Side-chain changes in a minibinder against a DUF732 protein

The target was a DUF732 domain-containing protein from Oscillatoriales.

Target sequence: MWKPSRIALSLALVLCTATQAKAQDFEEFLQGILTPEEIQVHQQVGSKKAMQLARETCTALNAGDSVTEFATEVAQAIASEGLPQEQLEVRALYSGKIIAVGVAMFCPEHLMQLQELQP

Starting binder sequence: MEEDDEEDFKEMMREMAEELKERQKKYAKEVKKLRKKGGGSKSLLVALILLQIYLVIELLLKL

The predicted pose of the binder on its target:
Amino acid sequence: MWKPSRIALSLALVLCTATQAKAQDFEEFLQGILTPEEIQVHQQVGSKKAMQLARETCTALNAGDSVTEFATEVAQAIASEGLPQEQLEVRALYSGKIIAVGVAMFCPEHLMQLQELQP
Amino acid sequence: MEEDDEEDFKEMMREMAEELKERQKKYAKEVKKLRKKGGGSKSLLVALILLQIYLVIELLLKL
């Protein structure tokens, strides 16, 4: 029997109780959902910078920025890298996964804002 | 009881990754439309970031 609300609740409980292990859990979580192309980006970026982006997401949201405003800043940074369009798109997808995982793990109080996003 | 919860968590992560791949395939037409519509790299990148955030959050909270 599937209990999807159990899964969401279990994830929230882990985030509340495992603050000191967050760096290792973040890396495991992120790598678990990356595509092969995004794993290549992650290897270039490094775990420390990925964690920094995740933490910066929470800092921006805590300061009152919307996730859309933060995503716009990330997109501007990616666009300035001077890469071919296809590589820019992979970096955007990668960054989106970092932002989502970062909010879920480090500032879950902002998850409701992210639920309101539309495809 | 050593790792029962951790094994469930890791299995959930694998299932989430597979489900995310399947959802990205279903949204491939939408991504193609965004690529055509955007023309410029920045607006497409914003849309891709937001789409990815939505998909991951939806899976984290989905039934």

All structures and binding outcomes here were predicted rather than measured, and experiments might tell a different story.

The first candidate carried Leu44Met, Lys62Tyr and Leu63Gln, and its predicted binding was about the same as that of the starting design. Methionine at 44, in the binder's second helix, lay against target Glu89 just as the similarly sized leucine had. Positions 62 and 63 made no lasting contact before or after. The starting design remained the current lead.

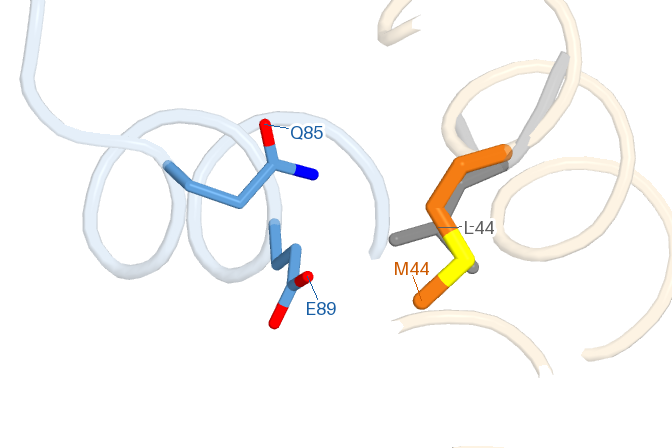
Leu44Met near target Gln85 and Glu89, with the old side chain gray, the new one orange and target residues blue. These views use one predicted model apiece and draw its polar contacts as dashes; only those that persist from model to model count as bonds in the text.

Arg35His, in the first helix, came out ahead in the prediction and became the current lead. Arginine had formed a salt bridge with target Glu89, whereas histidine had no steady partner. Elsewhere, binder Leu20 and Lys21 replaced Met16 against target Ile33, and binder Gln24 gained a hydrogen bond to target Glu38. The benefit may therefore have come from the helix settling differently.

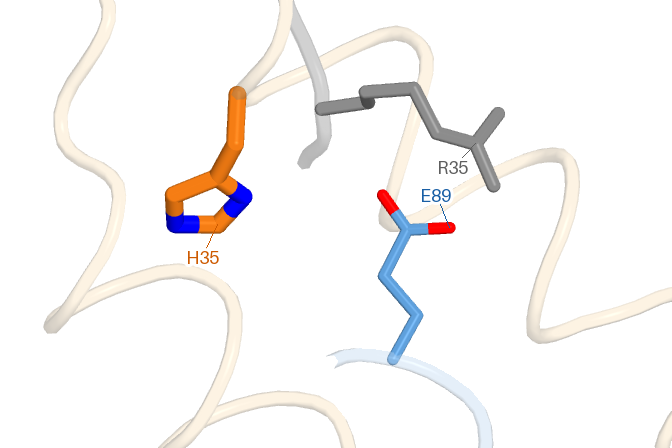
Arg35His with target Glu89.

Met12His with Ile53Tyr left the modelled interaction essentially unchanged, and neither was kept. Position 12 stayed off the interface. In the second helix, Ile53 had touched target Gly96, Ile99, Leu114 and Leu117, while tyrosine met Val67, Ile99 and Ala100. One set of nonpolar contacts apparently substituted for another.

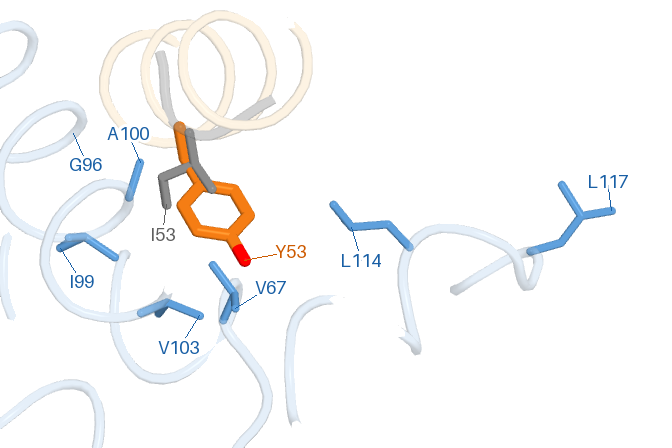
Ile53Tyr among target Val67, Ile99, Ala100 and Leu114.

Predicted binding was weaker with Phe9His, Leu20Ile and Ile53Thr. Position 9 had no steady contact either way, and position 20 still touched target Ile33. Threonine hydrogen-bonded to the backbone of target Gly96 but no longer reached Leu114 or Leu117. A small polar residue may have covered this greasy patch poorly, though the change was not tested alone.

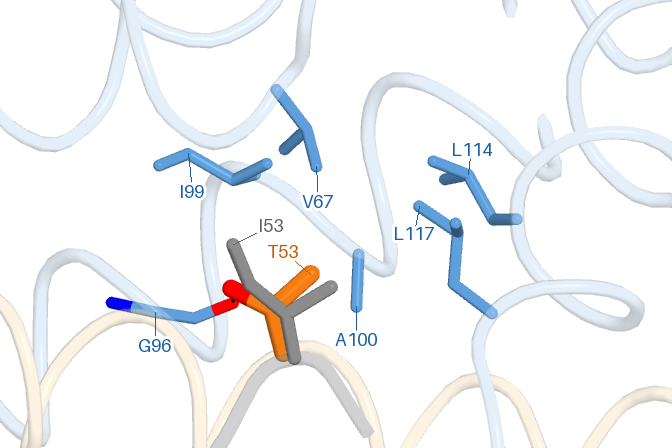
Ile53Thr among target Gly96, Ile99, Leu114 and Leu117.

A candidate combining Leu44Pro, Gln52Val and Leu63Ile fell far behind in the prediction. Proline gave up the contact with target Glu89 and, lacking a backbone amide hydrogen, may have distorted the second helix. Valine stayed against target Leu93, Gly96 and Lys97 but lost glutamine's hydrogen bond to the Leu93 backbone. Position 63 remained unengaged.

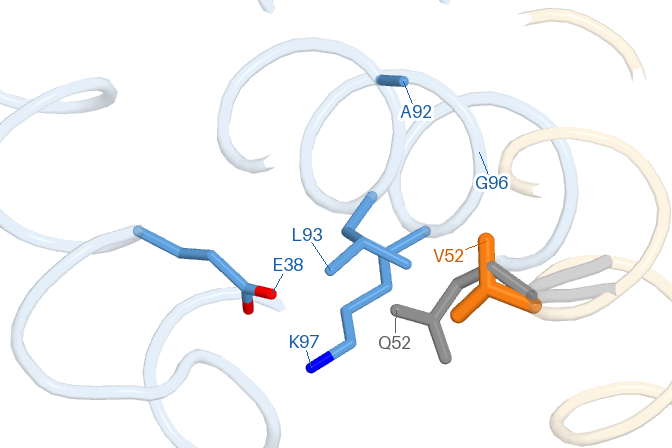
Gln52Val beside target Leu93, Gly96 and Lys97.

With Leu20His and Leu63Phe, the modelled interaction got weaker. Leu20 had rested on target Ile33, whereas histidine hydrogen-bonded to target Lys97, and Phe63 found no partner. Binder Lys21 also left Ile33, and binder Lys32 lost its salt bridge to target Glu89. The new polar contact seemingly did not repay these losses.

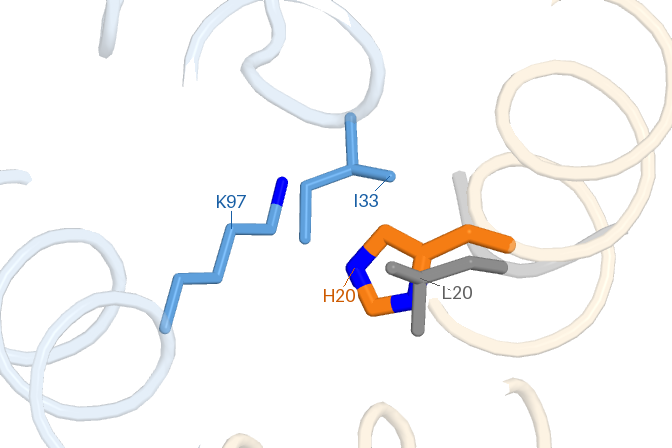
Leu20His with target Ile33 and Lys97.

Gln24His, Ile53Trp and Leu63Ile together made predicted binding much weaker. In the current lead, Gln24 hydrogen-bonded to target Glu38 and Lys97, and Ile53 occupied the patch around target Ile99. This candidate could not be placed reliably, so its contacts were unknown. Tryptophan may have been too bulky even where tyrosine had fitted, or histidine may have disrupted the hydrogen bonds.

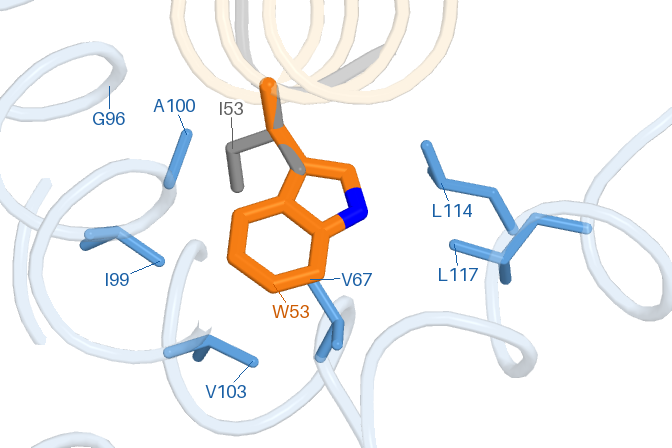
Ile53Trp with target Val67, Gly96, Ile99 and Leu117.

Leu50Met and Leu63Thr came out about level in the prediction and were not carried forward. Methionine, another flexible hydrophobic residue, preserved leucine's contact with target Thr68, while the binder's terminal residue still had no steady partner.

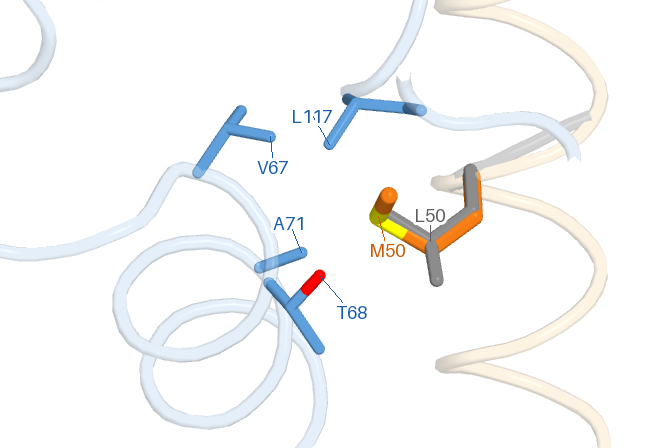
Leu50Met near target Val67, Thr68, Ala71 and Leu117.

The next candidate, with Lys32Asn, Leu45Ala and Leu60Tyr, had weaker predicted binding. Asparagine only grazed target Gln85 and Glu89, losing lysine's salt bridge. Leu45 had reached from the second helix to target Ala75, Ile78, Ala79, Leu88 and Ala92, of which alanine retained only Ala75. Tyrosine kept target Phe29 and added Ala104. The emptied hydrophobic pocket and the missing charge pair were both plausible causes.

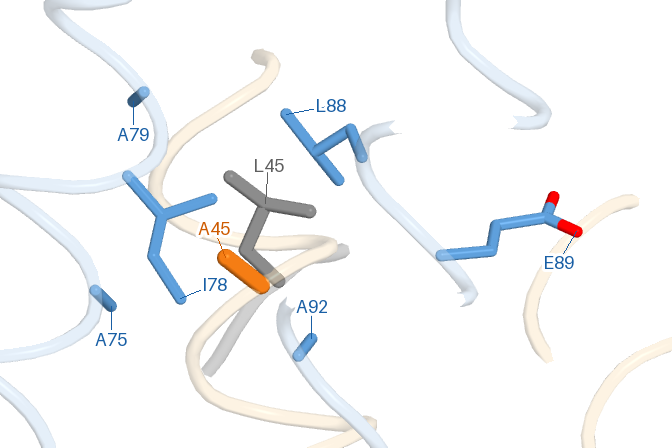
Leu45Ala among target Ala75, Ile78, Ala79, Leu88 and Ala92.

Phe9Tyr plus Leu44Phe came out behind in the prediction. Position 9 remained off the interface, and phenylalanine at 44 met target Glu89 as leucine had. Binder Lys21 slipped off target Ile33, but the contacts at the changed positions offered no clear explanation.

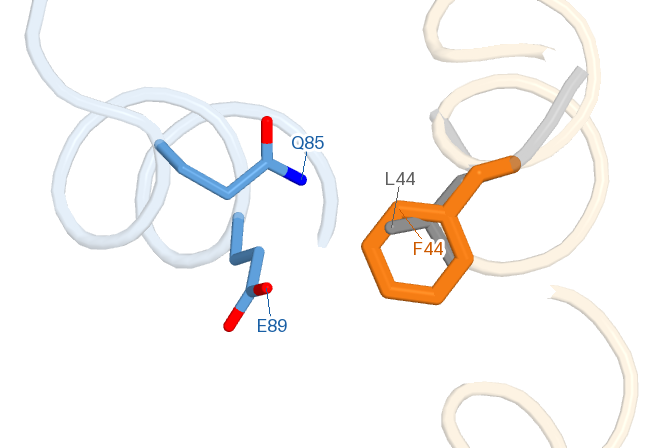
Leu44Phe beside target Gln85 and Glu89.

Lys32Arg made no appreciable difference to predicted binding, so lysine stayed. Both side chains formed a salt bridge from the first helix to target Glu89, suggesting that either positive group could serve.

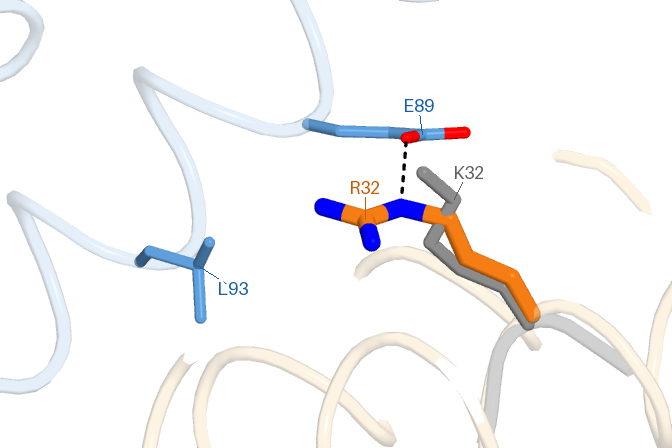
Lys32Arg with target Glu89 and Leu93.

The modelled interaction got stronger with Val56Thr and Leu60Val, and both joined His35 in the current lead. Late in the second helix, threonine kept valine's contact with target Ala100 but not Lys97, while Val60 held target Phe29 and added Ala104. Binder Leu59 and Leu63 also closed onto Phe29, perhaps because the shorter residue at 60 made room. Binder Gln52 lost its hydrogen bond to target Leu93, so that bond appeared dispensable. Neither change could be credited alone.

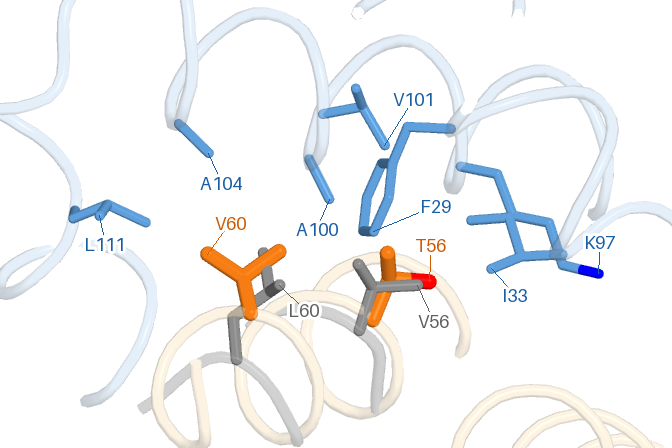
Val56Thr and Leu60Val near target Phe29, Lys97, Ala100 and Ala104.

After Lys42Glu, predicted binding was much the same, and the change was set aside. Early in the second helix, lysine had only brushed target Ala75, whereas glutamate lay against target Gln76 and hydrogen-bonded to it. Such a bond may gain little when water can satisfy the same groups.

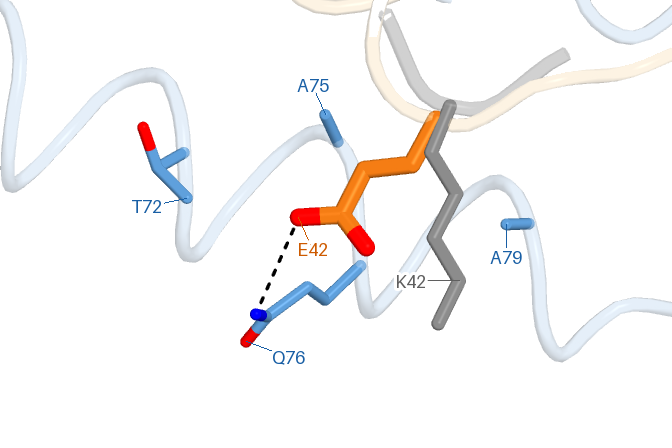
Lys42Glu near target Thr72, Ala75, Gln76 and Ala79.

Ala17Met with Ile49Tyr weakened the modelled interaction greatly. Ala17 had sat against target Ile33, and Ile49 among target Ala71, Val74, Ala75 and Ala92. No dependable bound arrangement emerged for this candidate. Both changes added bulk at close contacts, so crowding at either site was a reasonable suspicion.

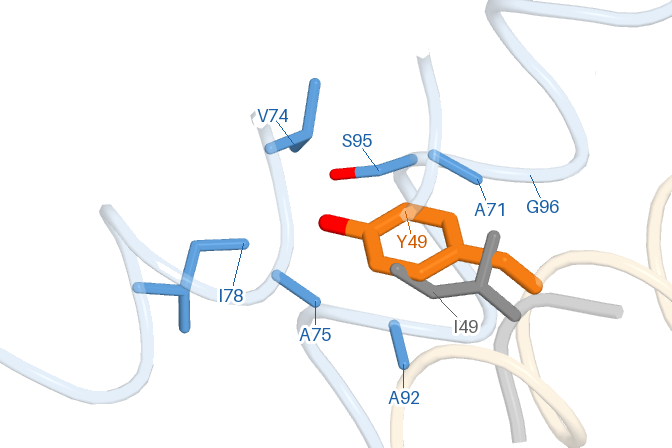
Ile49Tyr with target Ala71, Val74, Ala75 and Ala92.

Lys21Ile, Val46Tyr and Gln52Lys left their candidate far behind in the prediction. Lys21 had touched target Ile33 and Thr35 and hydrogen-bonded to the Leu34 backbone, Val46 had met target Thr72, and Gln52 had lain along target Leu93, Gly96 and Lys97. The new placement was too uncertain to interpret. Possible costs included the lost hydrogen-bond donor, tyrosine's bulk and a positive charge beside Lys97.

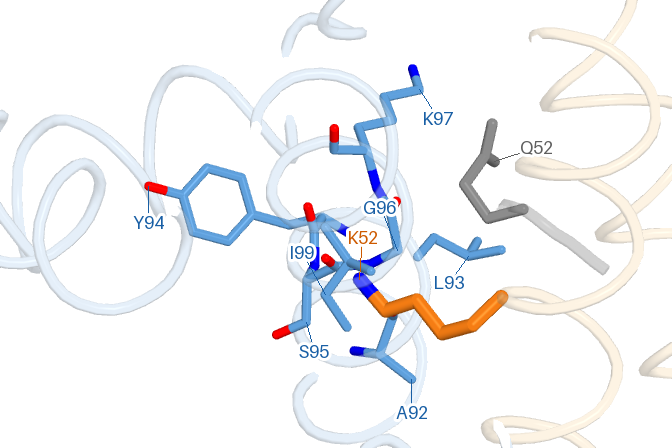
Gln52Lys, laid onto the earlier design's pose, near target Leu93, Gly96 and Lys97.

For Gln24Asn, Ile53Asn and Leu61Gln, predicted binding was far weaker. The original residues had met target Glu38 and Lys97, the Ile99 patch, and Gln115, respectively, but the new complex could not be modelled with confidence. Asparagine may have been too short at 24 or too polar for the hydrophobic surroundings of 53.

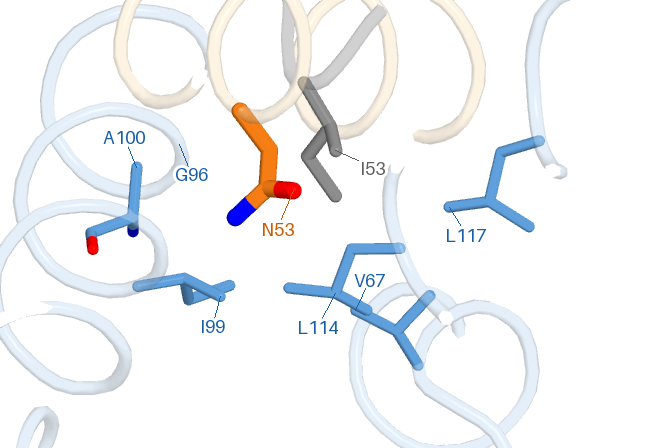
Ile53Asn with target Gly96, Ile99, Leu114 and Leu117.

When Ala17Pro, Lys32Leu and Ile57Ala were combined, the modelled interaction got much weaker. Proline left target Ile33 and merely skimmed Gly32, possibly bending the first helix. Leucine touched target Glu89 but could not pair with its charge. Alanine at 57 kept target Leu114 and lost Ala100. Each change removed something, and their shares could not be separated.

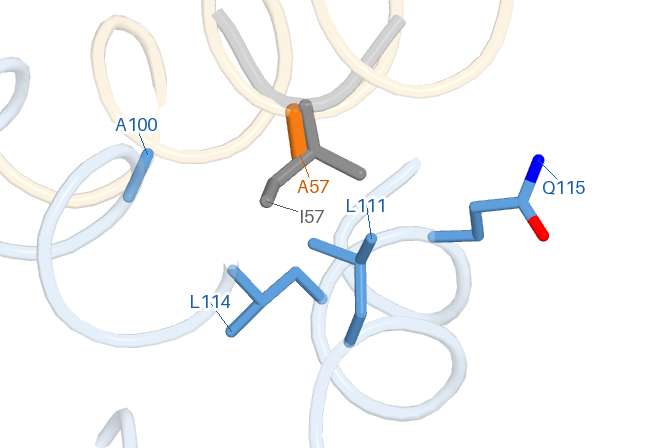
Ile57Ala among target Ala100, Leu111, Leu114 and Gln115.

Leu48Phe alone came out behind in the prediction. Both residues lay against target Glu89 and Leu93, but with phenylalanine, binder Lys21, Leu44 and Leu59 lost their respective contacts with target Ile33, Glu89 and Phe29. The larger, rigid ring may have shifted the whole binder.

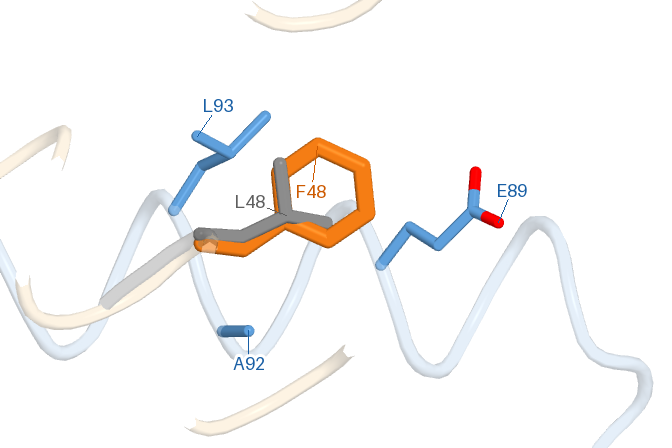
Leu48Phe beside target Glu89, Ala92 and Leu93.

Met1Asn, Ser41Leu and Tyr54Asn gave stronger predicted binding, and all entered the current lead. Position 1 had no steady contact either way. At the start of the second helix, serine's hydrogen bond to target Gln85 gave way to leucine nestled against Ala79, Gln85 and Leu88. Tyr54 had rested on target Gln118 and Pro119, whereas asparagine hydrogen-bonded to the Leu117 backbone. Added hydrophobic burial, the new bond or both could have helped.

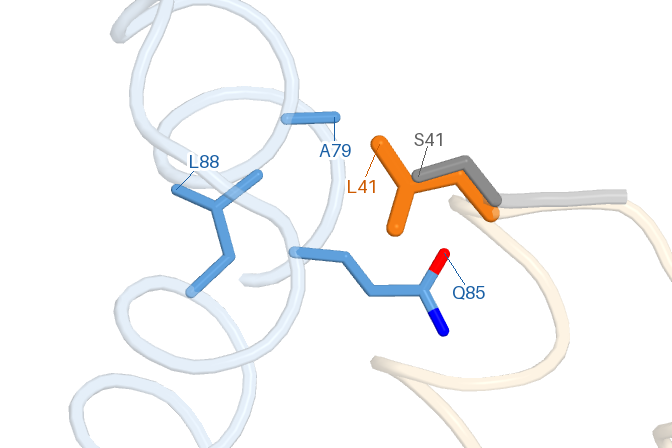
Ser41Leu with target Ala79, Gln85 and Leu88.

That candidate was the best overall, with predicted binding far stronger than at the start. It carried Met1Asn, Arg35His, Ser41Leu, Tyr54Asn, Val56Thr and Leu60Val.

Final binder sequence: NEEDDEEDFKEMMREMAEELKERQKKYAKEVKKLHKKGGGLKSLLVALILLQINLTIELVLKL

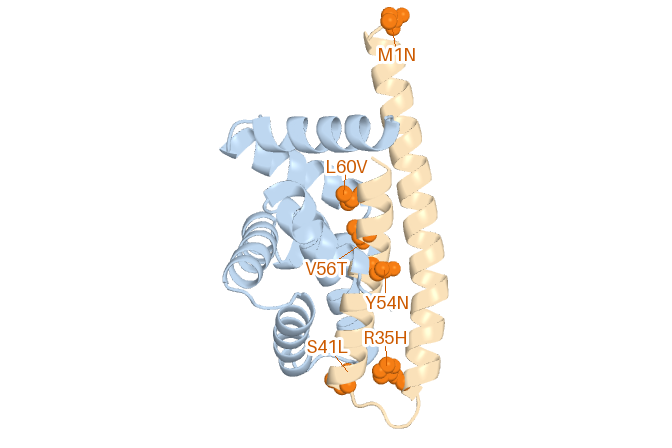
The final complex, with the target pale blue, the binder pale orange and side chains that differ from the start as orange spheres.

Against this target, the predictions favored a second helix with a largely aliphatic face. Binder Leu41 and Leu45 covered the area around target Ala79 and Leu88, Leu48 and Ile49 met target Leu93 and Ala92, respectively, and Ile53 and Ile57 lay against target Leu114. Binder Leu59, Val60 and Leu63 gathered on target Phe29, while polar Gln52, Asn54 and Thr56 fitted alongside.

On the first helix, the predictions favored small Ala17 and hydrophobic Leu20 against target Ile33, hydrogen bonds from Lys21 and Gln24, and a positive residue at 32 facing target Glu89. Several candidates with weaker predicted binding shared the loss of contact between binder Lys21 and target Ile33.

The clearest thing to avoid was phenylalanine at binder position 48, since it was tested alone. Combined changes also argued, less directly, against proline in either helix, aromatic rings at 44 or 49, alanine at 45 or 57, and tryptophan or small polar residues at 53. Overall, the predictions favored a close fit along both helices over the gain of any single hydrogen bond or salt bridge.